Researcher: The target is a DUF4345 domain-containing protein from Frankia.

Target sequence: MDDDRERRLAILCQLTGATCVAISAFHLALGTNRTVLGAGDVTASVDSHERFVLTIFGGYGLAWLRAARGRPVAVDEVRALSALMAAGGASRLISLAHRGRPHWFHLLLAGVEFALPAATIALTHGELPAGTRDVRPREDGAIA

Starting nanobody, numbered sequentially along the chain: EVQLVESGGGLVQAGGSLRLSCVASGIILKNPQMAWYRQPPGNERDWVATIRKRKHYYADSVKGRFTVSRDNAKNTLYLQMNSLEPEDTATYYCWDRGFNIWGQGTLVTVSS

Predicted complex (target, then binder):
Amino acid sequence: MDDDRERRLAILCQLTGATCVAISAFHLALGTNRTVLGAGDVTASVDSHERFVLTIFGGYGLAWLRAARGRPVAVDEVRALSALMAAGGASRLISLAHRGRPHWFHLLLAGVEFALPAATIALTHGELPAGTRDVRPREDGAIA
Amino acid sequence: EVQLVESGGGLVQAGGSLRLSCVASGIILKNPQMAWYRQPPGNERDWVATIRKRKHYYADSVKGRFTVSRDNAKNTLYLQMNSLEPEDTATYYCWDRGFNIWGQGTLVTVSS
């Protein structure tokens, strides 16, 4: 992977992570009724559940930030985080099938949740960061 | 207290070799990722080499000349530098991803 693709991947991870953390903080500060578009007045059970999920989502954001810490970007971590994001996007399709069309914003989020994994695949396809190849580790592994 | 201490730097003629050591205290080098960086005089810190699990990664400028390795029993990361060039002159730093800590650096000067 050349230095430009490495830089773009790191920026993508940082932006994704920062956005997830910001969303978590925003939802926790303003509450479910005000932050989940189309929700209306939710029950205490739904609010409790939502606050827990959004807290975990903040931690997910921190994992994206950690993946971009240092060189090379931790491609294995990025791929795992991307797979989870795509799974989350796919779960929205289940909701669409069973409950119908949500507020348009949630459809936009589904689009983003597939586009970001696609972008990470494009940036990580078949390559490792600059100068990377799997050096046979047997001599070095004996030291490790 | 967690510290990384680099050693092995010095003055060497072009074409020569040096081995840098980075001894970790207060941590166990079983962490997945450690790296070497270098800062040439008057320039920004550049990535040199990374060891993650059993994989080794190198910047293009050092590939084939430098080898990163570690000894978990001695809690030490190594950088073997061969075929040194004046452009390799820099302060070399050890970095641990797990704790996000840096050593104080060891100076390498390569004379022509």

Modeller: All structures and binding effects here are computed predictions, not measurements.

Researcher: Does R52W+A59P strengthen the binder's hold on the target?

Modeller: No, predicted binding gets weaker. The binder's Arg52, in CDR2, forms salt bridges with the target's Asp76 and Glu77, which neutral tryptophan cannot do. Ala59 has no stable contact, but proline could strain the backbone. The variant has no reliable pose, and either mutation could be responsible.

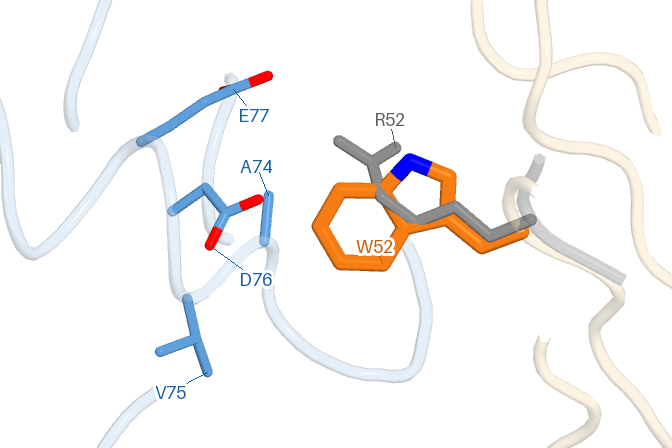
R52W near the target's Asp76 and Glu77, with the old side chain gray, the new one orange and target residues blue. Here and below, any dashes link polar atoms that lie close in one sampled model; the description keeps to bonds found in a majority of the models.

Researcher: What's the binding outcome of R52E+Y57R+Y58A+R97L?

Modeller: A predicted reduction, with no dependable pose. Glu52 would put negative charge beside the target's acidic pair. The binder also gives up Tyr57's ring, which rests on the target's Pro72 and Thr132, and CDR3's Arg97, which pairs with the target's Glu77 and hydrogen-bonds to its Arg66 backbone.

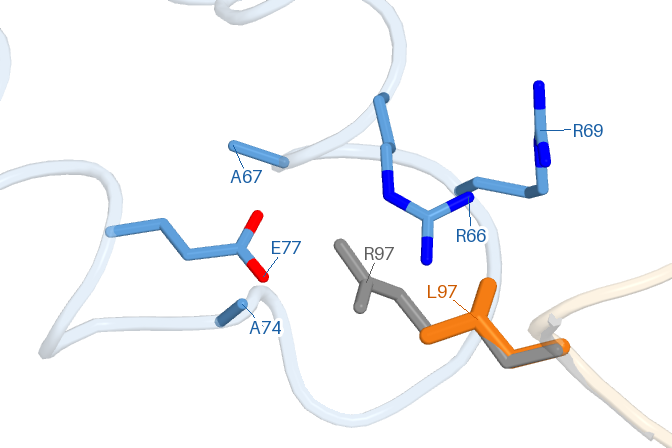
R97L overlaid on the parent's pose, near the target's Arg66, Arg69 and Glu77.

Researcher: Would you expect Q33R+R54F+R97H+G98L to loosen the hold?

Modeller: Yes, it is predicted to loosen. The binder's Gln33, Arg54 and Gly98 only graze the target, while Arg97 is closely engaged. Without a trustworthy pose, the contacts cannot show which mutation hurts.

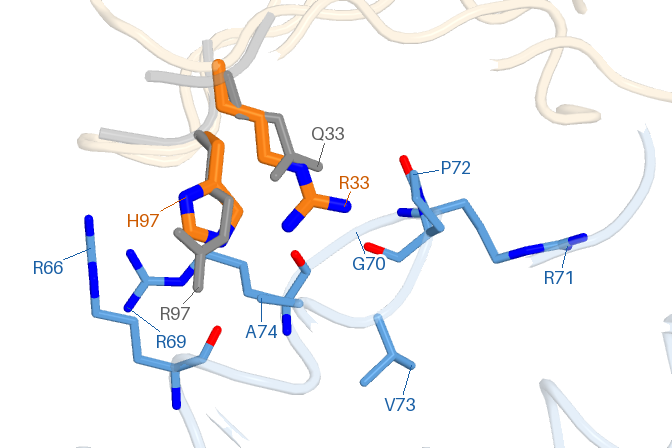
R97H and Q33R overlaid on the parent's pose, near the target's Arg66, Arg69 and Pro72.

Researcher: How would R52G+G98V change engagement with the target?

Modeller: It weakens predicted engagement, and the placement becomes uncertain. Glycine at binder position 52 leaves nothing to reach the target's Asp76 and Glu77. Branched valine may also restrict CDR3 where glycine was flexible.

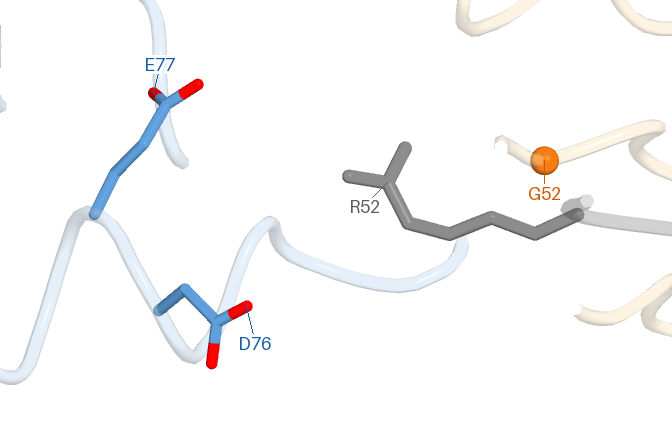
R52G beside the target's Asp76 and Glu77.

Researcher: Does Q33R+R52H+Y58S+G98W make it bind better?

Modeller: No, predicted binding stays about the same. In a shifted pose, the binder's Arg33, in CDR1, hydrogen-bonds to the target's Pro72 backbone and leans on its Ala74, while the binder's Trp98 packs against the target's Arg66. However, binder positions 52 and 53 lose their salt bridges, so gains and losses plausibly cancel.

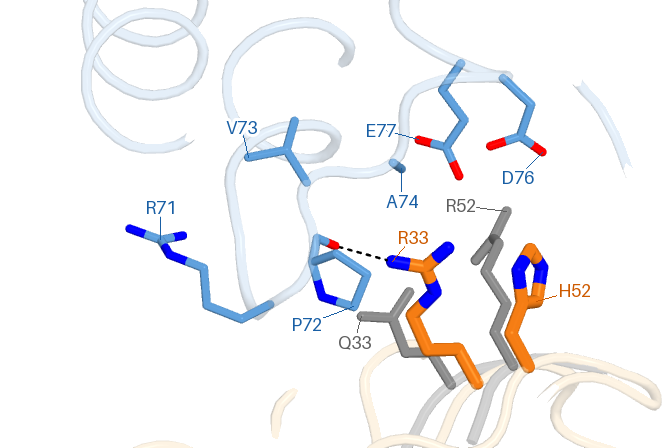
Q33R and R52H near the target's Pro72, Ala74, Asp76 and Glu77.

Researcher: Does Q33L+K55T+Y58M+N100S strengthen the hold?

Modeller: No, modelled binding weakens, and no clear pose emerges. Of these binder residues, only Asn100 makes substantial contact, lying against the target's Arg69. Serine is shorter, but that small change hardly explains the result.

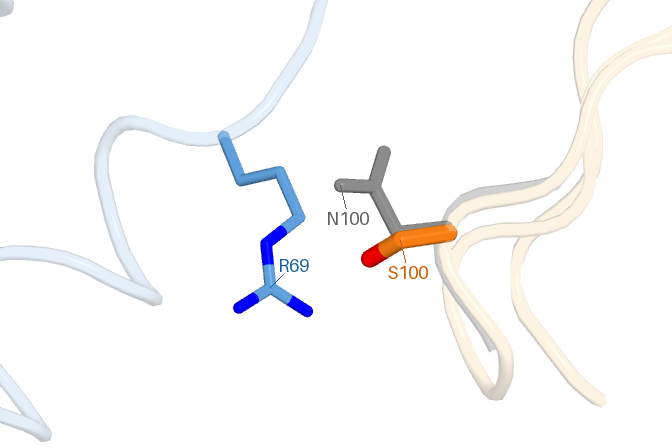
N100S overlaid on the parent's pose, beside the target's Arg69.

Researcher: What comes of R52I+H56S+Y58F+R97Q?

Modeller: A reduction in predicted binding, without a settled pose. The binder's His56 and Tyr58 contribute little contact, so the likelier cost is removing both arginines that face the target's acidic patch. Glutamine can hydrogen-bond but carries no charge, and isoleucine offers neither.

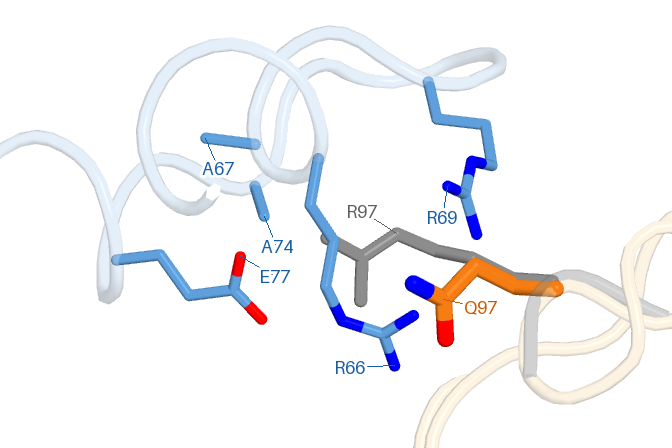
R97Q overlaid on the parent's pose, near the target's Arg66 and Glu77.

Researcher: Would R97I+N100S loosen the hold?

Modeller: Yes, the predicted hold loosens, and the pose is unreliable. Isoleucine at binder position 97 has no polar group for the target's Glu77, and Ser100 offers less surface to the target's Arg69. Their effects cannot be separated.

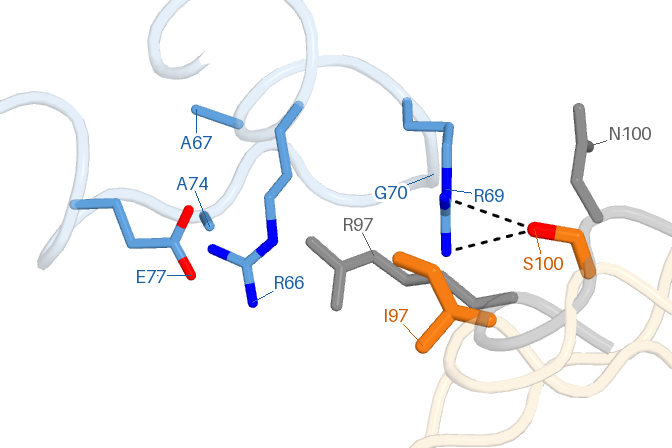
R97I and N100S near the target's Arg66, Arg69 and Glu77.

Researcher: How would Q33V+T50Q+Y57V+W95S change engagement?

Modeller: Computed engagement weakens, leaving no credible pose. In the parent sequence, Thr50 hydrogen-bonds to the target's Arg71 backbone, Tyr57 covers its Pro72, and Trp95 lies on its Arg69 and Gly70. Losing both rings and lengthening residue 50 probably spoils the fit around this target loop.

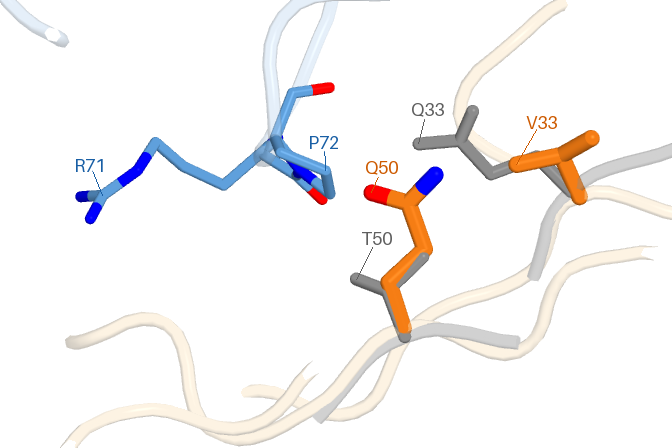
Q33V and T50Q overlaid on the parent's pose, beside the target's Arg71 and Pro72.

Researcher: Does Q33R+R97H bind better?

Modeller: Yes, predicted binding goes up, and this becomes the parent sequence. The binder's Arg33 packs on the target's Ala74 and forms a salt bridge with its Asp76. The binder's His97 hydrogen-bonds to the target's Glu77 and still rests on its Arg66, probably with less repulsion than arginine caused. The pose shifts, costing the binder's Arg52 its link to Glu77 and Lys53 its link to Asp76.

The same pair fares worse alongside R54F+G98L, which implicates one or both of those mutations.

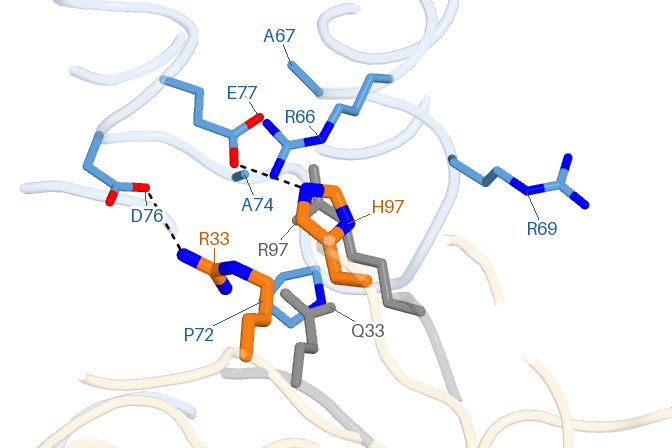
R97H and Q33R near the target's Arg66, Ala74, Asp76 and Glu77.

Researcher: Does R33V+R52V+R54H+Y57N strengthen the hold?

Modeller: No, predicted binding gets far weaker, with no convincing pose. The valines remove the binder's salt bridges to the target's Asp76, and Asn57 lacks a ring to cover the target's Pro72. Those losses probably compound.

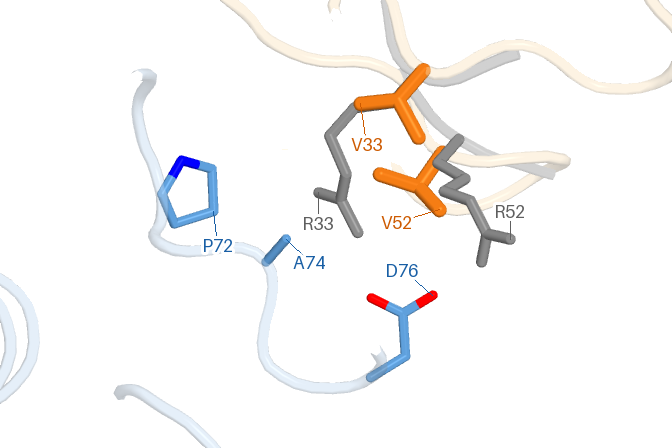
R52V and R33V overlaid on the parent's pose, near the target's Ala74 and Asp76.

Researcher: What's the outcome of Y57W?

Modeller: A predicted improvement, so it joins the parent sequence. The binder's Tyr57 now packs only against the target's Pro72. With a shift in pose, tryptophan keeps that contact and also reaches the target's Ala130. The gain belongs to this single mutation, presumably because the broader ring covers more nonpolar surface.

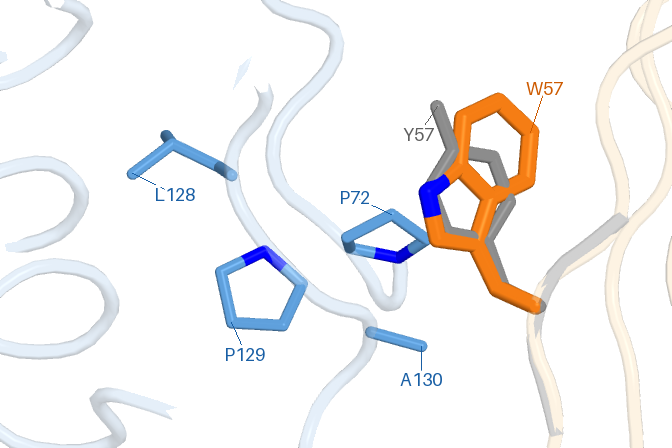
Y57W near the target's Pro72 and Ala130, with the old binder overlaid on the new pose.

Researcher: Would you expect R33F+R52Y+H97Y+G98Y to loosen the hold?

Modeller: Yes, it is predicted to loosen greatly, and no pose is dependable. The target's Asp76 loses its charged partners at binder positions 33 and 52. Tyrosine at 97 may also be too long to reproduce histidine's hydrogen bond to the target's Glu77.

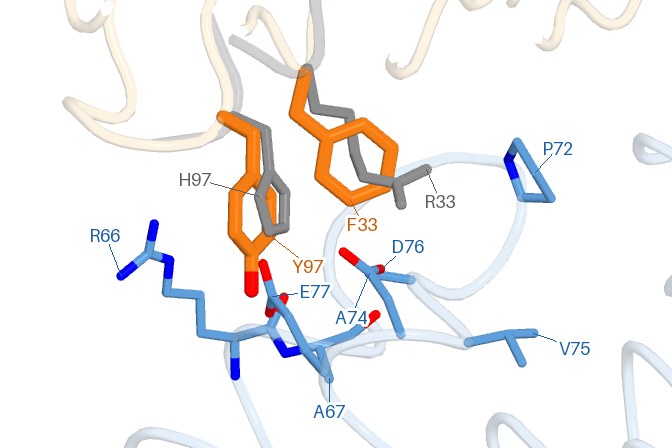
H97Y and R33F overlaid on the parent's pose, near the target's Arg66, Asp76 and Glu77.

Researcher: How would A59S+W95F+H97Y+N100L change engagement?

Modeller: Predicted engagement falls sharply, with no reliable placement. The binder's Phe95 offers a smaller ring to the target's Arg69 and Gly70, and its His97 and Asn100 contacts are altered too. H97Y appears in this large drop and the previous one, making it suspect, though it is never isolated.

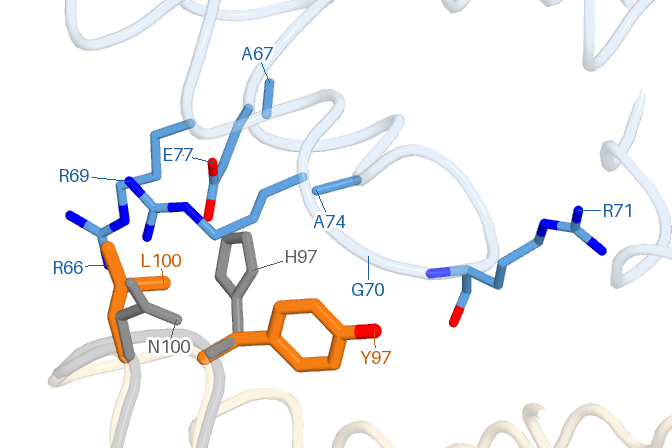
H97Y and N100L overlaid on the parent's pose, near the target's Arg66, Arg69 and Glu77.

Researcher: Does R52Y+H56I+G98F+N100G make it bind better?

Modeller: Yes, predicted binding rises, and these mutations are kept. The binder's Tyr52 replaces the salt bridge to the target's Asp76 with a hydrogen bond, and Phe98 packs on the target's Arg66, which glycine only brushed. The binder's Ile56 and Gly100 make marginal contact. As the pose shifts, its His97 gains a backbone hydrogen bond to the target's Arg69.

No single mutation earns the credit. R52Y also appears in an earlier sharp drop, so it may depend on keeping Arg33 and His97.

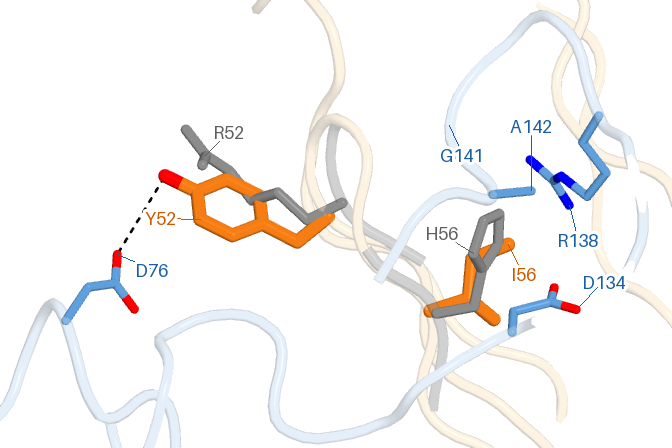
H56I and R52Y near the target's Asp76 and Asp134, with the old binder overlaid on the new pose.

Researcher: Which design is best overall?

Modeller: The one carrying Q33R+R52Y+H56I+Y57W+R97H+G98F+N100G. Its predicted binding is far better than the starting nanobody's, though the modelled interface is only moderately confident.

Final sequence: EVQLVESGGGLVQAGGSLRLSCVASGIILKNPRMAWYRQPPGNERDWVATIYKRKIWYADSVKGRFTVSRDNAKNTLYLQMNSLEPEDTATYYCWDHFFGIWGQGTLVTVSS

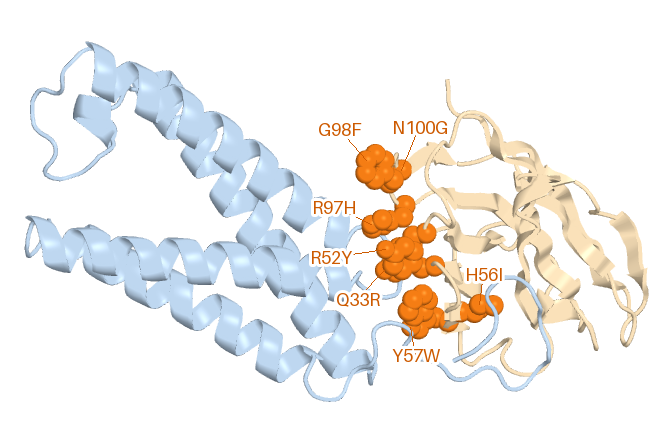
The final complex, with the target pale blue, the binder pale orange and side chains that differ from the start as orange spheres.

Researcher: What does this target want from a binder?

Modeller: The predictions favor a close fit around the target's loop from Arg69 to Pro72. The binder's Tyr37, Trp47 and Thr50 hydrogen-bond to the target's Arg71 backbone, Trp95 covers its Arg69 and Gly70, and a broad ring at binder position 57 covers its Pro72. Tryptophan there has the clearest support.

For the target's acidic helical patch, they favor arginine at binder position 33 and a hydrogen-bond donor at 52 facing Asp76, with histidine at 97 facing Glu77. An aromatic residue at 98 can lie against the target's Arg66.

They disfavor leaving Asp76 without a charged partner, aliphatic residues at 52 or 97, tyrosine at 97, and smaller side chains at 57 or 95, though all these warnings come from combined mutations.